# Designing a nanobody against a bacterial thioesterase domain-containing protein

The target was a bacterial thioesterase domain-containing protein, possibly just one domain of it: MHWHETNVTVRFNEADQWGMVWYANYFAYVEVARTEVLESVDLLPNQLVDLGFIAPIIHLECDYKAPARYNQKLTVRLTLLPQDVARLVFAFEIVDAEDRTCMVRGSTHQVLLKSNGTMVYKLKGELEKRIHRLARYFEVGTMH

Its site lay mostly on strands, with hydrophobic L81, V89 and A91, charged E61, D63, E93 and R105, and loops contributing W3 and P82.

The starting nanobody, numbered sequentially like the target, was: EVQLVESGGGLVQAGGSLRLSCVASGIIVEDNLLAWYRQPPGNERDWVATIWINETFYADSVKGRFTVSRDNAKNTLYLQMNSLEPEDTATYYCWDYHNEIWGQGTLVTVSS

Predicted structure:
């Protein structure tokens, strides 16, 4: 199991009136990491649509351990969890880039659907190939 | 030094139950992404279950029969195995994703 790491710096407009990162902005940092990985295996949203699929987020978890602040340097750590269904579950941590103190941690859950909204029960074709490349990047075992 | 020590394996009849333990040192189980894997005799190591924060995930072959949990006060990861089948015969390992370390394993044998 491999972690993908991305560095981000907290911008002024990402902090609230208490100088702390607004709780929702942590998902924007996670999105940076997810986008880097998904691009590397040709699974960006537009690339999925071109194959006739969509992958909406259906569930998010976030555990807020410590506040991040303006101009703080953070490392987003991302990995893919094993799943037996046509779902993508990413586990994440956002840590201080220097001392590795955990700011937030959680998961994002996506379901794989055909563009008409029906479930994908079994991976096949080009979608299967790209999902297998994603799994190999994270050194995850067999995915369905 | 990070160590994971599994225990609770043994011989059990089909339909029986066992609870495996993985005692951790050098990490805090609540803070780490942890999993159970198993290696059947003569086969490769297979994923069984994962626990992350309050989320649990299971392989289809064990779903509904096995439960992963932890006791943070004892710094211990558990695998409760119910309705055991001969196909569950394996050496069971706990795995820490953060440090990339295995325990030494505990053997479970399920007889017909």
């Amino acid at each position: 199991m491999h972690w993908h790491e991305t560095n981000v710096t907290v911008r002024f407009n990402e902090a609230d009136q208490w100088g702390m990162v607004w709780y929702a902005n942590y998902f924007a940092y996670v999105e940076v990491a997810r986008t880097e990985v998904l691009e590397s295996v040709d699974l960006l949203p537009n690339q999925l649509v071109d194959l006739g699929f969509i992958a909406p987020i259906i569930h998010l978890e976030c555990d807020y351990k410590a506040p991040a602040r303006y101009n703080q340097k953070l490392t987003v750590r991302l990995t893919l969890l094993p799943q037996d269904v046509a779902r993508l579950v990413f586990a994440f941590e956002i840590v201080d880039a220097e001392d590795r103190t955990c700011m937030v941690r959680g998961s994002t859950h996506q379901v794989l659907l055909k563009s008409n909204g029906t479930m994908v029960y079994k991976l096949k074709g080009e979608l299967e190939k790209r999902i297998h490349r994603l799994a190999r990047y994270f050194e995850v075992g067999t995915m369905h | 030094e990070v160590q994971l020590v599994e225990s609770g394996g043994g011989l059990v009849q089909a339909g029986g139950s066992l609870r495996l333990s993985c005692v951790a040192s050098g990490i805090i189980v609540e803070d780490n992404l942890l999993a159970w894997y198993r290696q059947p005799p003569g086969n490769e190591r297979d994923w069984v279950a994962t626990i992350w924060i309050n989320e649990t995930f299971y392989a289809d072959s064990v779903k509904g029969r096995f439960t992963v949990s932890r006791d943070n006060a004892k710094n211990t990861l558990y695998l409760q195995m119910n309705s055991l089948e001969p196909e569950d015969t394996a050496t069971y390992y706990c795995w820490d994703y953060h440090n990339e370390i295995w325990g030494q394993g505990t053997l479970v044998t399920v007889s017909s």

Its CDR2 residues W52 and F57 lay against the strands, while D31 in CDR1 formed a salt bridge with target R105. Every structure and outcome here was computed, not measured. Each variant was made from, and compared with, the best design so far, called the parent; all replacements were in the binder.

1. L33Y with I53F gave a binder predicted to be far looser than the parent. L33 had touched target W3 and L81, and I53 target R105. The variant could not be placed reliably, so crowding by the two larger rings was only a guess.

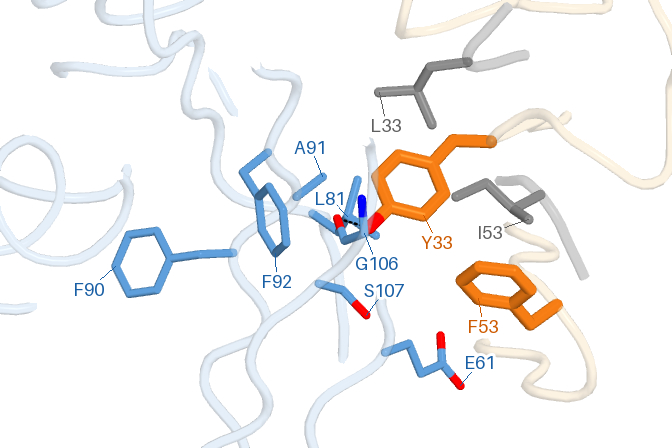
L33Y and I53F, old side chains gray and new ones orange, with target residues including L81, A91 and G106 in blue. These views use one predicted model apiece and draw its polar contacts as dashes; the description keeps to bonds found in a majority of the models.

2. With Y97H, the modelled complex seemed more tightly bound. In CDR3, tyrosine had reached only target M1; histidine also met H2, W3 and T79, hydrogen-bonding to T79. The smaller polar ring probably fitted this spot better, and the variant became the parent.

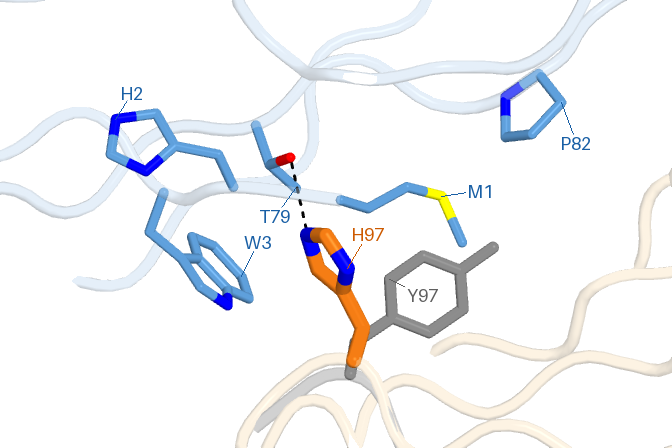
Y97H with target M1, H2, W3 and T79.

3. So here was the deal with N32H plus N54R: the variant was predicted to bind better. Position 32 made no lasting contact either way, but position 54, previously unengaged, now formed salt bridges with target E61 and D63. Charge pairing was the plausible explanation, though neither replacement was tested alone. Both were carried forward.

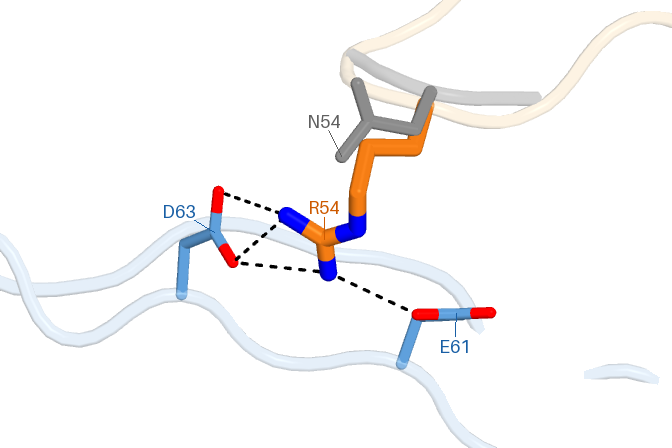
N54R with target E61 and D63.

4. Consider I53V with F57W, which worsened predicted binding. Valine kept target R105 and added D63, while tryptophan met the same target L81, V89 and H109 as phenylalanine. Elsewhere, binder E30 lost its backbone hydrogen bond to target R105, and binder H98 its packing against target E93, suggesting a shifted fit. The parent stayed.

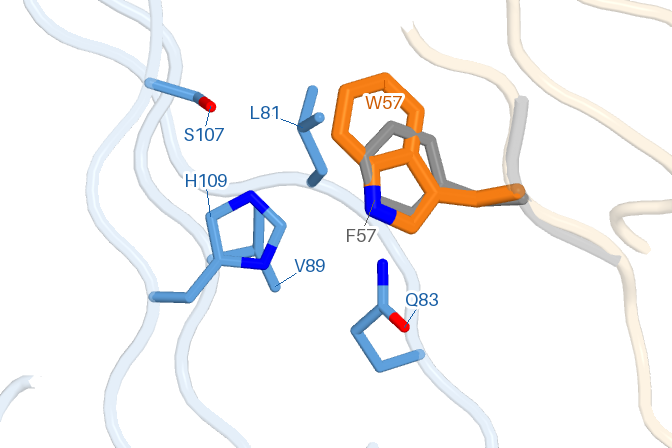
F57W with target L81, V89 and H109.

5. In silico, affinity with L33M and H97L fell far below the parent's. Methionine kept target L81 but traded W3 for T79. Leucine still touched T79 but could not supply histidine's hydrogen bond, one possible cost. Binder W52 and F57 also lost contact with target E93 and H109, respectively.

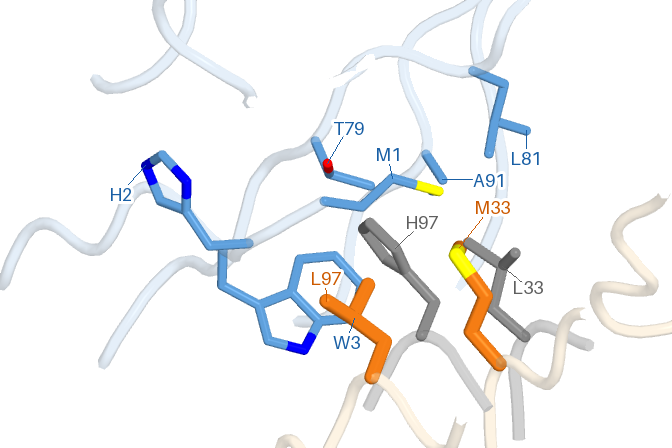
H97L and L33M with target W3, T79 and L81.

6. R54S with H98Y left the binder much looser in the prediction. Serine offered a hydrogen bond to target E61 in place of arginine's salt bridges, and tyrosine held target E93 but lost W3. Either loss could have mattered.

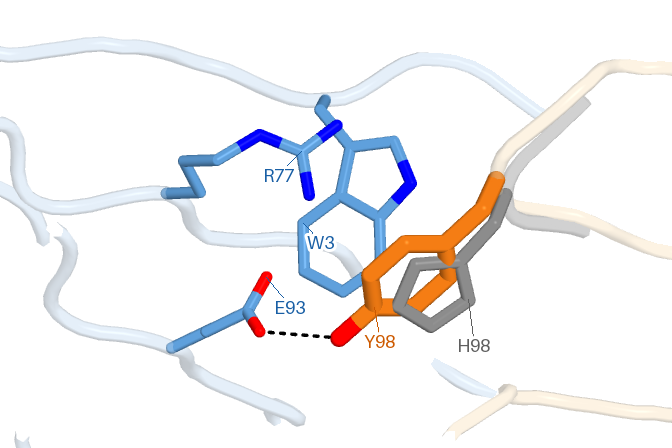
H98Y with target W3, R77 and E93.

7. With T50E and R54A, the computed complex seemed more loosely bound. Position 50 only grazed the target before and after, while alanine gave up the salt bridges to target E61 and D63. That again suggested this acidic pair favored a positive partner, although the new glutamate might also have hurt.

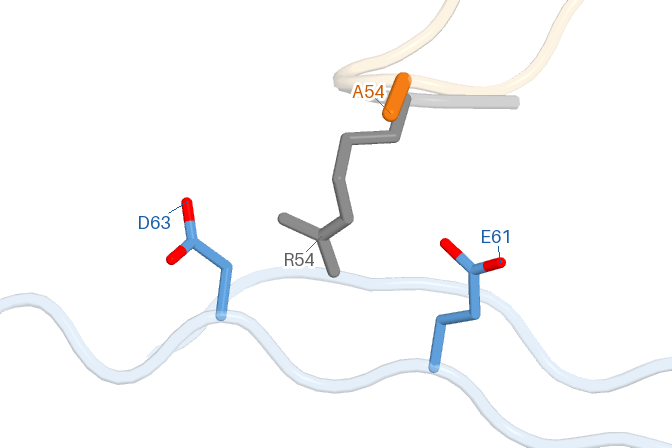
R54A with target E61 and D63.

8. The story with L33I plus E100Q was better predicted binding. Isoleucine touched target W3 and L81 as leucine had, and position 100 stayed against target H2, which binder W95 now also reached. With other contacts lost, including binder H97's with target M1, the interface did not clearly explain the gain. This became the parent.

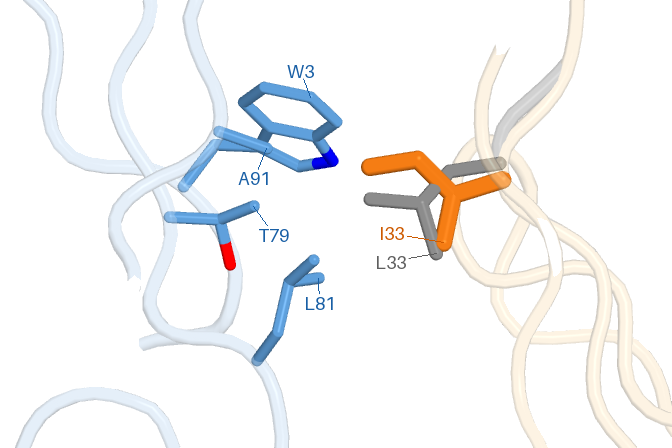
L33I with target W3, T79, L81 and A91.

9. Take E55Y, which sharply worsened modelled binding. Glutamate had sat near target E61, a like charge, but hydrogen-bonded to target S107 and H109. Tyrosine removed that repulsion and bonded to target H59 instead. The original hydrogen bonds were apparently worth more than the relief.

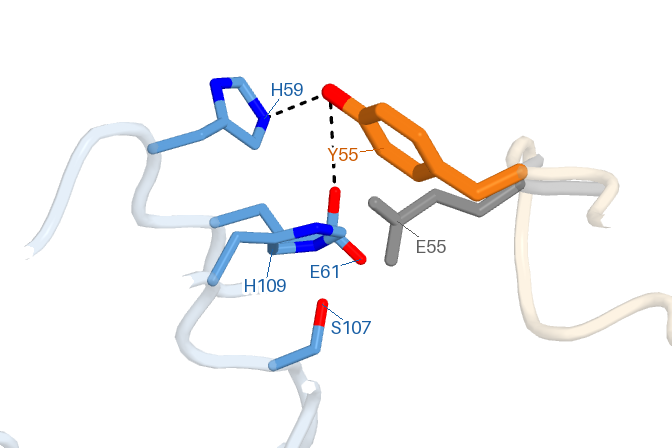
E55Y with target H59, E61, S107 and H109.

10. For D31E with T50N, computed affinity declined relative to the parent. Aspartate's salt bridge to target R105 gave way to a glancing contact, while position 50 remained marginal. Keeping the charge did not keep the bridge, perhaps because glutamate was too long, though T50N could have contributed.

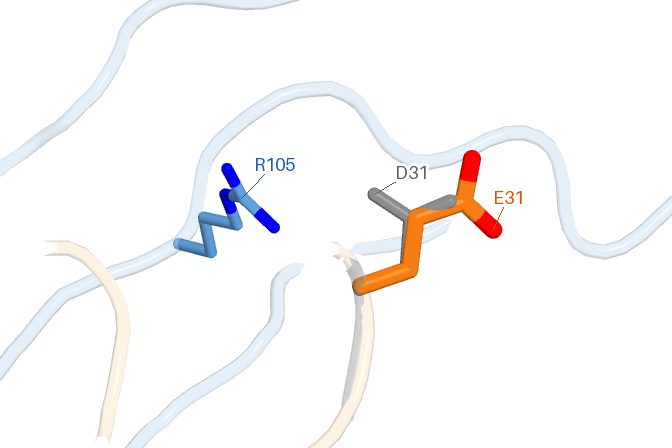
D31E with target R105.

11. I53D produced a binder predicted to be on par with the parent. Isoleucine had rested against target R105; aspartate added a salt bridge there but approached the negative target D63, and binder R54 lost its bridge to target E61. Gains and losses seemingly cancelled, and I53 stayed.

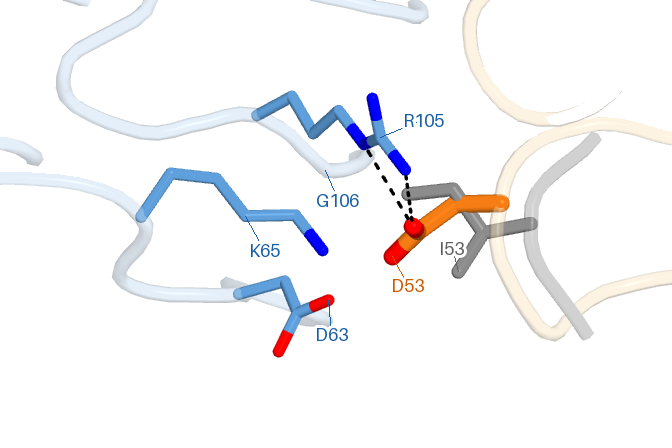
I53D with target D63, K65 and R105.

12. With T50S and I53P, the predicted complex seemed far more loosely bound. T50 had skimmed target P82 and I53 had touched target R105, but no dependable arrangement emerged for comparison. Proline might have distorted CDR2 by restricting its backbone.

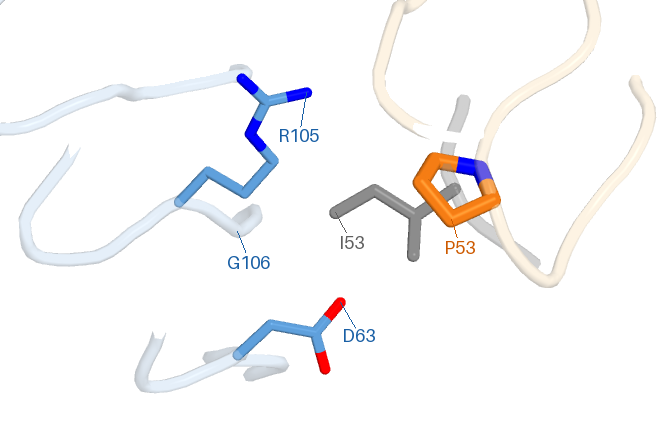
I53P with target D63, R105 and G106.

13. As for W52S with H98N, the variant was expected to bind much worse. Tryptophan had covered target A91, E93 and R105 and hydrogen-bonded to the G106 backbone; serine held nothing steadily. Asparagine still bonded to target E93 but lost W3. Removing both rings probably sacrificed too much contact surface.

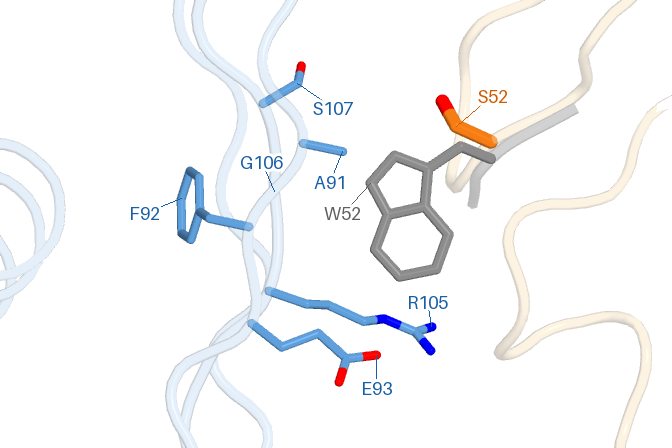
W52S with target A91, E93, R105 and G106.

14. Consider I33G with H98Y, which greatly weakened predicted binding. Both original residues had touched target W3, and I33 also L81. No trustworthy complex was available to explain the result, though glycine had no side chain to cover that hydrophobic surface.

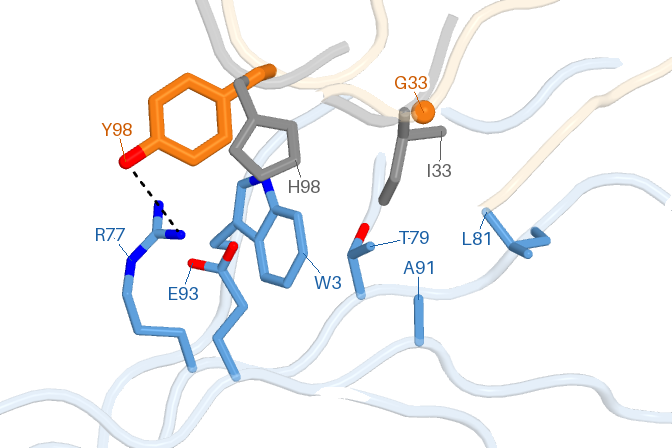
H98Y and I33G with target W3, L81 and E93.

15. In silico, the Q100E variant's affinity matched the parent's. The restored glutamate touched target M1 instead of H2 and came near the like-charged target E139. Because this reversal made little difference, L33I probably accounted for the gain in variant 8. Q100 was retained.

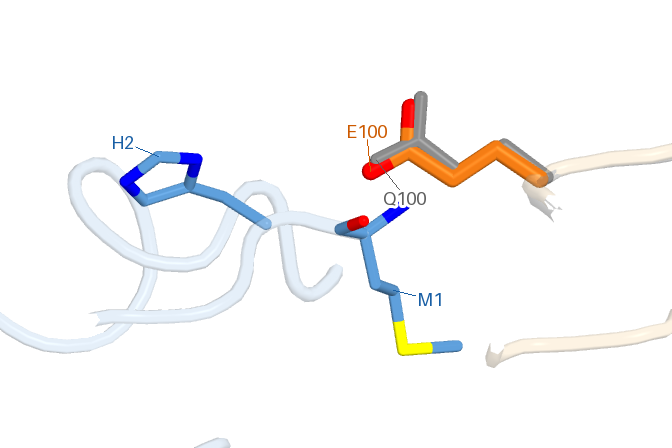
Q100E with target M1 and H2.

16. H97A yielded a binder modelled as looser than the parent. Alanine touched target M1, and its backbone hydrogen-bonded to target W3, but the ring's packing against target W3 and T79 and its bond to T79 were gone. Binder W95 and Q100 also lost target H2, suggesting that histidine helped seat CDR3.

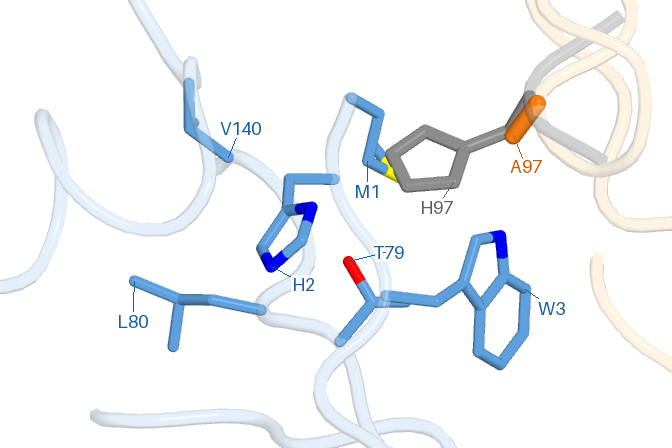
H97A with target M1, H2, W3 and T79.

17. With W52Y and H97L, the computed complex seemed much more loosely bound. Tyrosine kept target A91, lost E93 and R105, and hydrogen-bonded to the backbone of F92 instead of G106. Leucine touched target T79 without a hydrogen bond and lost W3. Their effects could not be separated.

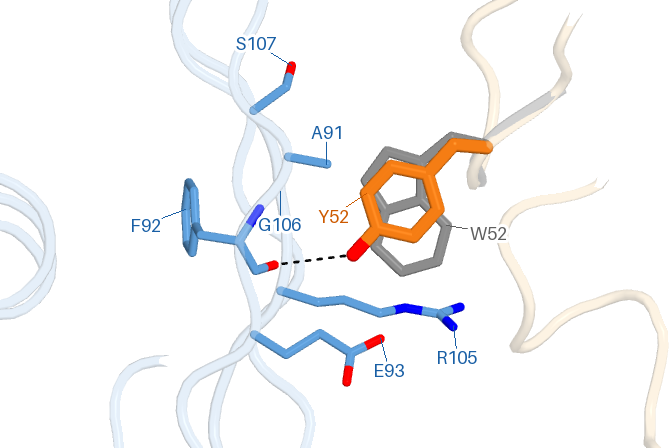
W52Y with target A91, F92, E93, R105 and G106.

The best design overall was variant 8, carrying N32H, L33I, N54R, Y97H and E100Q. It was predicted to bind far better than the start, with a confidently modelled interface. Its sequence was: EVQLVESGGGLVQAGGSLRLSCVASGIIVEDHILAWYRQPPGNERDWVATIWIRETFYADSVKGRFTVSRDNAKNTLYLQMNSLEPEDTATYYCWDHHNQIWGQGTLVTVSS

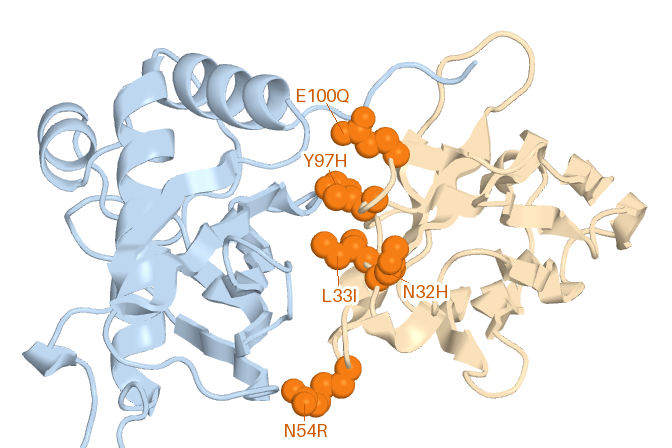
The whole final complex, target pale blue and binder pale orange, with side chains differing from the start as orange spheres.

So what did this target want? The predictions favored a branched hydrophobic isoleucine at binder position 33, against target W3 and L81, and a histidine at 97, able both to cover target W3 and to hydrogen-bond to T79. They also favored glutamate at binder position 55, bonding to target S107 and H109 despite a nearby like charge.

Paired replacements gave less direct support to the rest: binder rings W52 over target A91, E93 and R105, F57 over target L81 and V89, and H98 against target W3 and E93. The favored charges were binder R54 facing target E61 and D63, and the short acid D31 facing target R105. Binder positions 53 and 100 tolerated an acid without benefit.

The predictions argued against giving up those hydrogen bonds and salt bridges, and against assuming that similar side chains were interchangeable. Variants with tyrosine, methionine or glycine at binder position 33, a smaller residue at 52, or phenylalanine or proline at 53 all fared far worse, though each carried a second replacement that might have shared the cost.